Substitutions in a minibinder against a DUF1249 protein

The target was a DUF1249 domain-containing protein from Pseudomonadota: MYGSETATLIRQQPRNLPALLTMYEGNFLRLMRVIPELDRLDGTVVSRVAGALDLYLSVEERFRYTTTIFLTYHFETEHGLVAEPNARIRVYHDARAVEVLSHCRRRLSHIRGSWRRRHVQELDRRWEPNRFLQKWLGFCRRQGHMFLHCTATPVSSHLPSDRGGSI

The starting design was an 89-residue minibinder: MKKKFSKDARYIIDDVDAFFEFIFFGGDNDEVYIHLLKRMRNLLKKNPSVFKDFEKDFRELAERGTNPEVSEMADEILEEFDEALKEKE

Predicted structure:
Amino acid sequence: MYGSETATLIRQQPRNLPALLTMYEGNFLRLMRVIPELDRLDGTVVSRVAGALDLYLSVEERFRYTTTIFLTYHFETEHGLVAEPNARIRVYHDARAVEVLSHCRRRLSHIRGSWRRRHVQELDRRWEPNRFLQKWLGFCRRQGHMFLHCTATPVSSHLPSDRGGSI
Amino acid sequence: MKKKFSKDARYIIDDVDAFFEFIFFGGDNDEVYIHLLKRMRNLLKKNPSVFKDFEKDFRELAERGTNPEVSEMADEILEEFDEALKEKE
């Protein structure tokens, strides 16, 4: 009995090349909000926010026009740390765009059968990982994650101690 | 207790949407997925009308999941919120 309201907020995004390029550019901006000093980072750094999962960043390659990073959570379980979700991301500095090179592959078959079908178009293959990155970076910022000065600098105001903030 | 409509729903929608992306594109760890489902359930309790926007996603987990525990919890959430919303209509 939930009717048509269910469909209005969750609907298929239009998928075409211009929209994909827009997503790459949007993700660059989202990434820079999480990693504003990417050009100064080396190795592996962590962002820690009280009440949120730790976010780990590794700079894997740095070239004149591109940088490749690996971004992952370390999720604590009863059986130890689990490194997921994760993504390997290439940053194109001149184009101000990013794309996902690889990511968690859980979506292979059994939850979303469309990935297993031989009719998956090349545009969809590029779309889905970058849509995942879009949602993930948004969530990271809502949690307060930021890689500033090579480590997360927790300030007391990072926790929403008052209403008005949205998390 | 109070009937909360979608005025404060945006952050709940955004977080639940992200959690489904983590489940559908995340790794292969049932404990992570169960944790995410518990967090979704708690968020949806704050504004049950948001459940309508994600019913298809829960149904897909329940019907097509390869992890019985994850599918079973998705079913429990479906039953919990279908009953709650049906009683209000």

At the site, the binder's first helix lay across an aromatic patch formed by target F132, W136 and F139, while its D15 and D17 made salt bridges with target R142 and K135. The second helix rested on target strands around F75. Every structure and every effect on binding described here was computed, and none was measured.

The first step was A18F, in the binder's first helix, where alanine only grazed target K135 and F139. The variant was predicted to bind far better and became the working design. The new ring packed against target F132, K135, W136 and F139, and as the binder shifted, its F22 left F132 and W136 for target F75 and E84. Phenylalanine probably covered a hydrophobic surface that alanine was too small to reach.

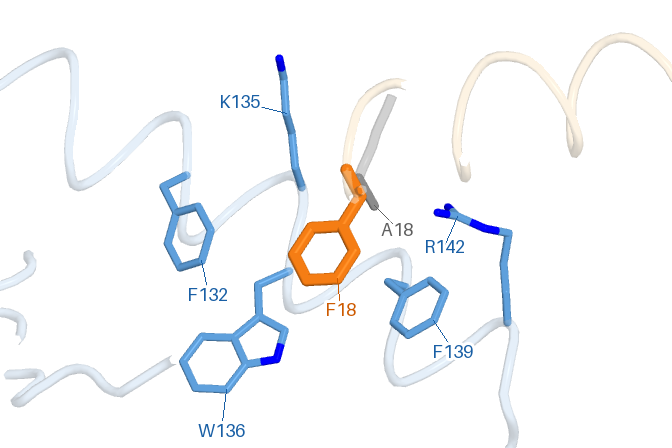
Binder A18F is shown with target F132, K135, W136 and F139, with the old side chain gray, the new one orange and target residues blue. In every panel, a dashed line is a polar contact in that particular model; the discussion ignores those that don't recur across predictions.

Next came D17E/R39Y. Binder D17 had formed a salt bridge with target K135, and R39, in the second helix, had leaned on target I167 and hydrogen-bonded to its backbone. Predicted binding was far worse, so the pair was dropped. In a shifted pose, E17 hardly reached K135, while Y39 met target F139 and hydrogen-bonded to Q143. The lost salt bridge may have mattered, but so may the tyrosine, which could have pulled the binder out of position.

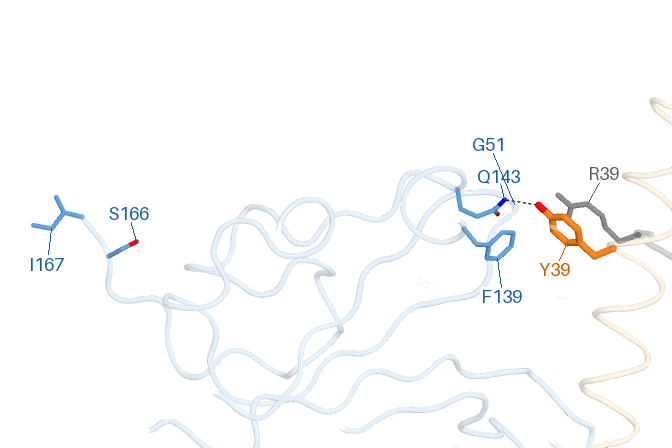
Binder R39Y is shown with target F139, Q143 and I167.

In F5I/V32F, binder F5 sat in a loop against target Y2, and V32 sat in the second helix against target F75. This design was predicted to bind far worse and was discarded. It could not be placed reliably on the target, leaving no contacts to interpret. A ring at position 32 might have crowded the strands, though the change at position 5 could also have been responsible.

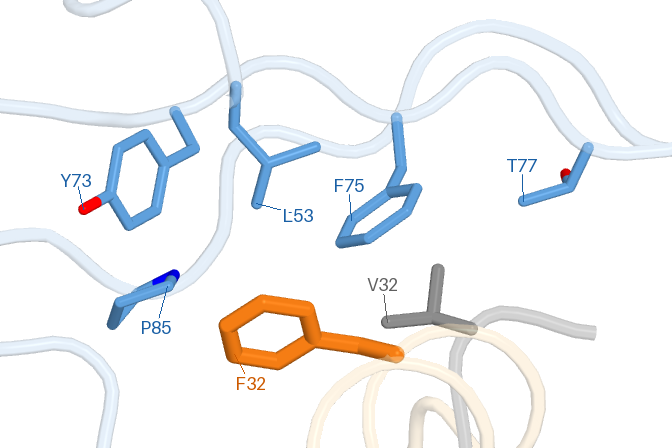
Binder V32F is shown with target Y73, F75, T77 and P85.

The following step was D15E/D53S. Binder D15 had touched target F139 and paired with R142, whereas D53, in the third helix, had no lasting contact. The prediction was essentially unchanged, and the working design stayed. E15 kept F139 but exchanged the salt bridge for a hydrogen bond to target Q143, and S53 remained unengaged. One polar interaction may have compensated for another.

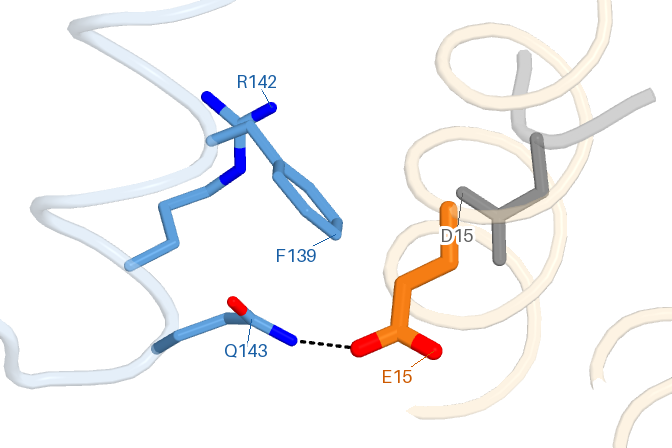
Binder D15E is shown with target F139, R142 and Q143.

E21N removed the charge from a first-helix residue that lay against target F132 and formed a salt bridge with K135. The variant was predicted to bind about as well and was not adopted. Asparagine still touched both residues, which suggested that this particular salt bridge contributed little.

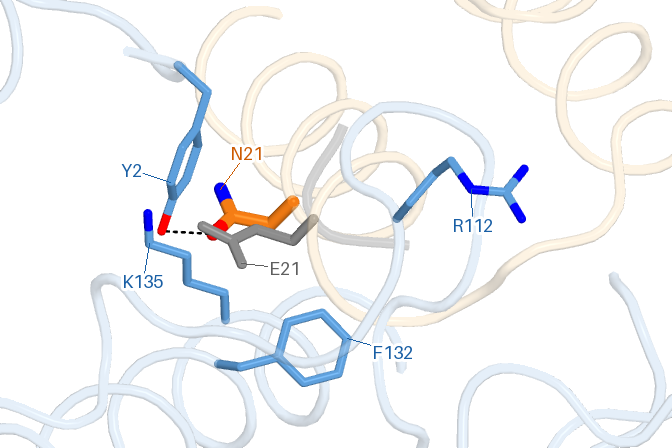
Binder E21N is shown with target F132 and K135.

L36V/T66D changed a second-helix leucine that touched target I167 and a loop threonine with no regular partner in the working design. The pair was predicted to bind better, and both substitutions joined A18F. V36 only brushed target F75, and D66 found no stable contact. The binder did resettle, however, bringing its F25 against target R106, its V32 against target V82 and its Y33 into a hydrogen bond with target E84. The benefit was plausibly indirect and could not be assigned to either substitution.

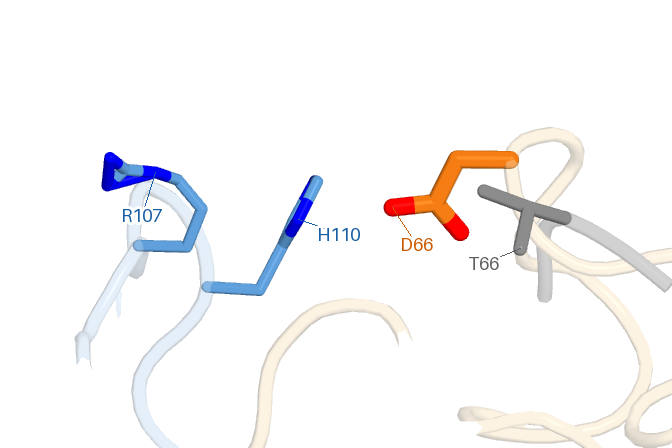
Binder T66D is shown with target R107 and H110.

D15V/F18I altered the first helix, where D15 contacted target F139 and R142, and F18 lay against the aromatic patch and target K135. The modelled binding was far worse, and neither change was kept. No dependable arrangement of the complex emerged. Given the earlier effect of A18F, losing the ring was a likely cause, although valine also removed an acid beside R142, and both new residues are beta-branched, which helices tend to disfavor.

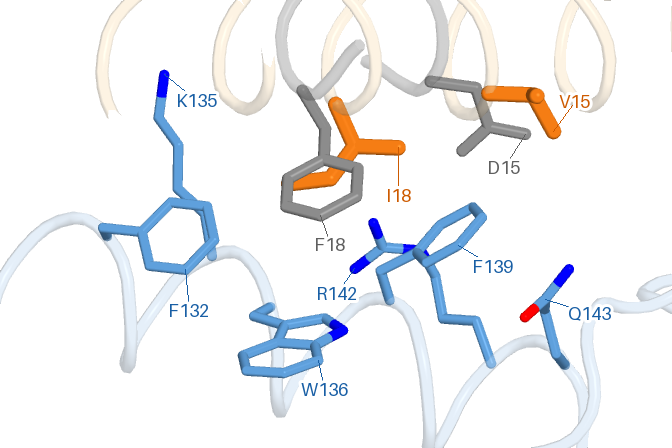
Binder D15V/F18I is shown with target F132, W136, F139 and R142.

Then came F25H/H35Q. Binder F25, at the end of the first helix, had rested on target R106 and made a backbone hydrogen bond to it, while H35, in the second helix, had touched target F75. This variant was predicted to bind better and became the working design. H25 only skimmed target C104, W115 and F132. Q35 kept F75 and added a hydrogen bond to the backbone of target E76, and binder V36 settled onto F75. Glutamine's flexible amide may have suited the strand backbone, but its effect was not separated from that of F25H.

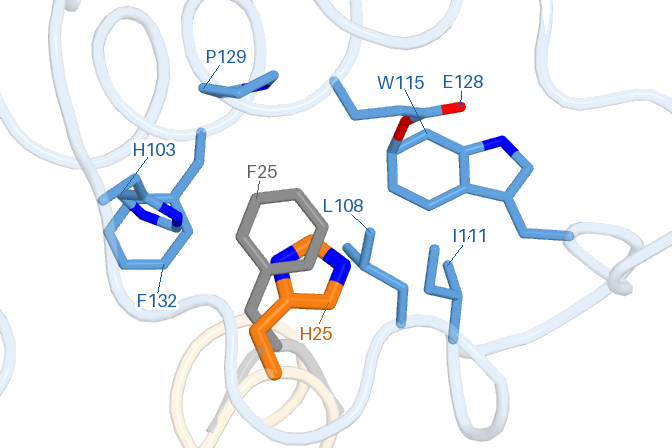
Binder F25H is shown with target H103, W115 and F132.

D14Y replaced a first-helix aspartate lying against target R142. Predicted binding hardly moved, so the aspartate stayed. Tyrosine touched R142 and also target I10, but the binder shifted, and its F24 and D57 lost hold of target R112. The gains and losses may have cancelled.

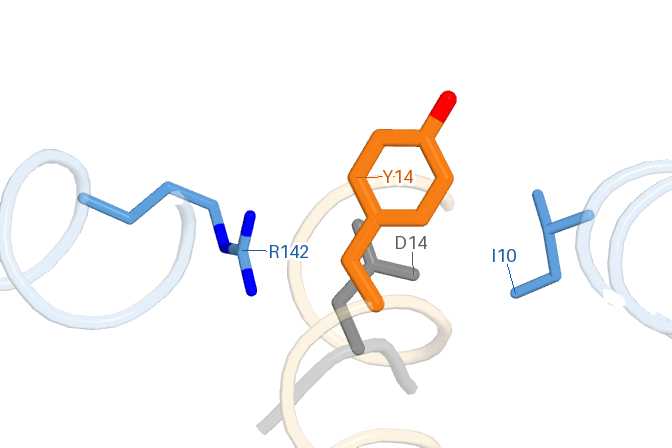
Binder D14Y is shown with target I10 and R142.

E55R reversed a charge in the third helix, at a position with no persistent target contact. The computed result was much the same, and the substitution was left behind. Arginine found no partner either, as expected for a residue away from the interface.

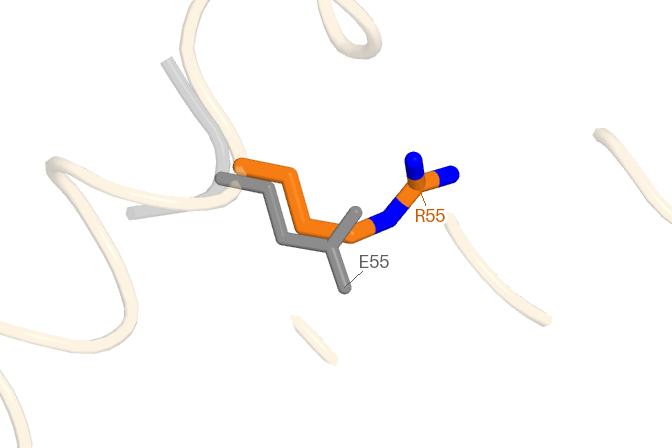
Binder E55R is shown, with no target residue near enough to draw.

In Y11D/H25N, both in the first helix, Y11 had lain against target R142, and H25 had made only glancing contacts. The design was predicted to bind about equally well and was not taken forward. D11 still touched R142, while N25 lightly met target C104, R105, R106 and F132. Neither position appeared to need a ring.

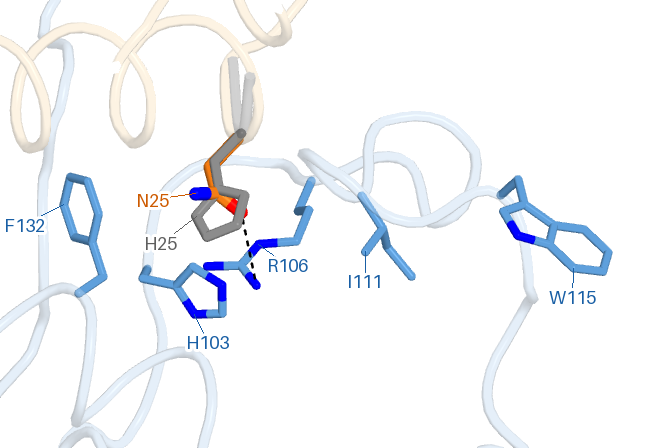
Binder H25N is shown with target R106, W115 and F132.

R10H changed a first-helix arginine that did not consistently reach the target. It made no real difference to predicted binding, and R10 was retained. Histidine was similarly unengaged, and a new hydrogen bond from binder R39 to the backbone of target G51 brought no evident benefit.

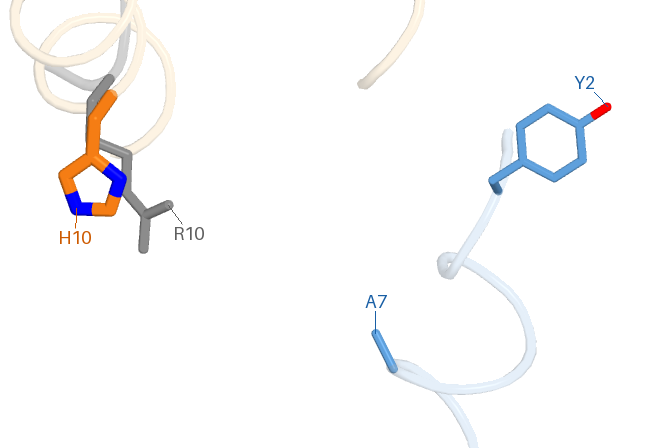
Binder R10H is shown with target Y2 and A7.

V32I/R39L altered the second helix, where V32 touched target F75 and V82, and R39 now lay against target L53. The pair was predicted to bind worse and was set aside. I32 kept valine's partners and added target E84, but L39 had no stable contact. As the binder moved, its Y33 lost its packing against E84, and its Q35 lost that against F75. Extra bulk at 32 or loss of arginine at 39 could have been responsible, since each had also appeared in an earlier setback.

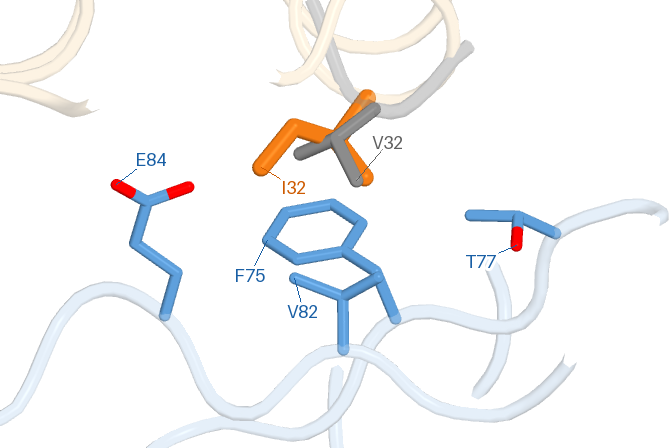
Binder V32I is shown with target F75, V82 and E84.

E21D shortened the binder acid that touched target F132 and paired with K135. The prediction came out level, and glutamate stayed. Aspartate preserved those interactions in a shifted pose, where binder D17 and D53 gained contacts near the target's N-terminus while binder F24 and D57 lost target R112. As with E21N, the position seemed tolerant of a shorter polar side chain.

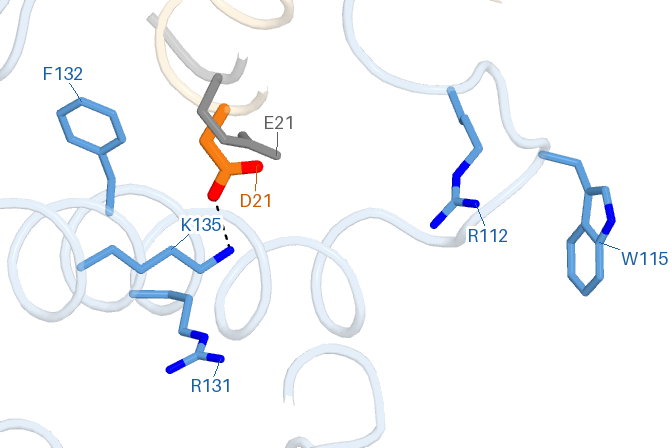
Binder E21D is shown with target R112, F132 and K135.

F5Q/D17N changed the loop residue F5, by now without a regular target contact, and D17, which formed a salt bridge with target K135. Binding was predicted to be worse, so the working design stood. Neither new residue held a target contact, and the shifted binder also lost its contacts with target R112 and the hydrogen bond from its N29 to target E84. Losing the K135 salt bridge, as also happened with D17E, was a plausible cause, though position 17 was never changed alone.

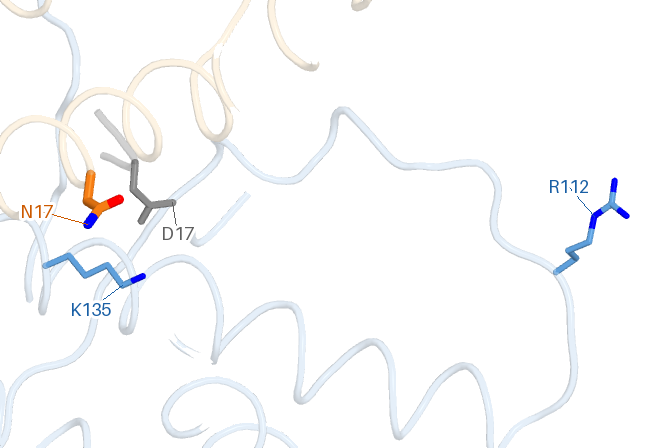
Binder D17N is shown with target R112 and K135.

The best design overall, predicted to bind far better than the start, carried A18F/F25H/H35Q/L36V/T66D: MKKKFSKDARYIIDDVDFFFEFIFHGGDNDEVYIQVLKRMRNLLKKNPSVFKDFEKDFRELAERGDNPEVSEMADEILEEFDEALKEKE

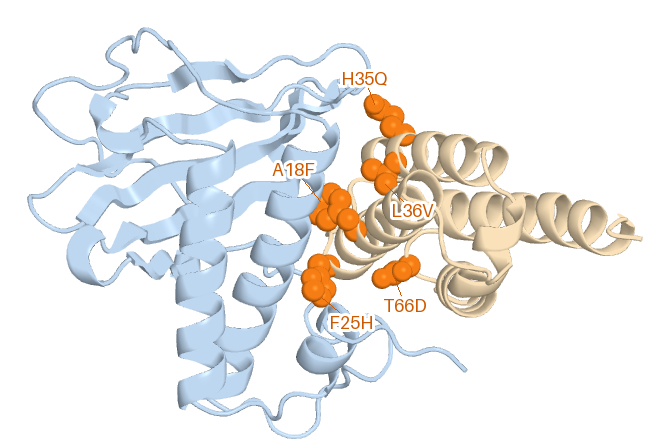
The whole final complex is shown with the target pale blue, the binder pale orange and the side chains that differ from the start as orange spheres.

The predictions favored, above all, phenylalanine at binder position 18, covering target F132, W136 and F139, with binder F19 and F22 extending the hydrophobic face. Around it they favored acids facing the target's basic residues, with aspartate or glutamate at 15 near R142 and probably aspartate at 17 for K135. Against the strands around target F75, the preferred binder had compact valines at 32 and 36, hydrogen-bonding side chains at 33 and 35, and arginine at 39, although the evidence there came from contacts and paired substitutions. Binder positions 10, 11, 14, 21 and 55 tolerated the changes tried. The changes to avoid, each seen alongside another substitution, were replacing the ring at 18, enlarging residue 32, and giving up D17, R39 or possibly F5.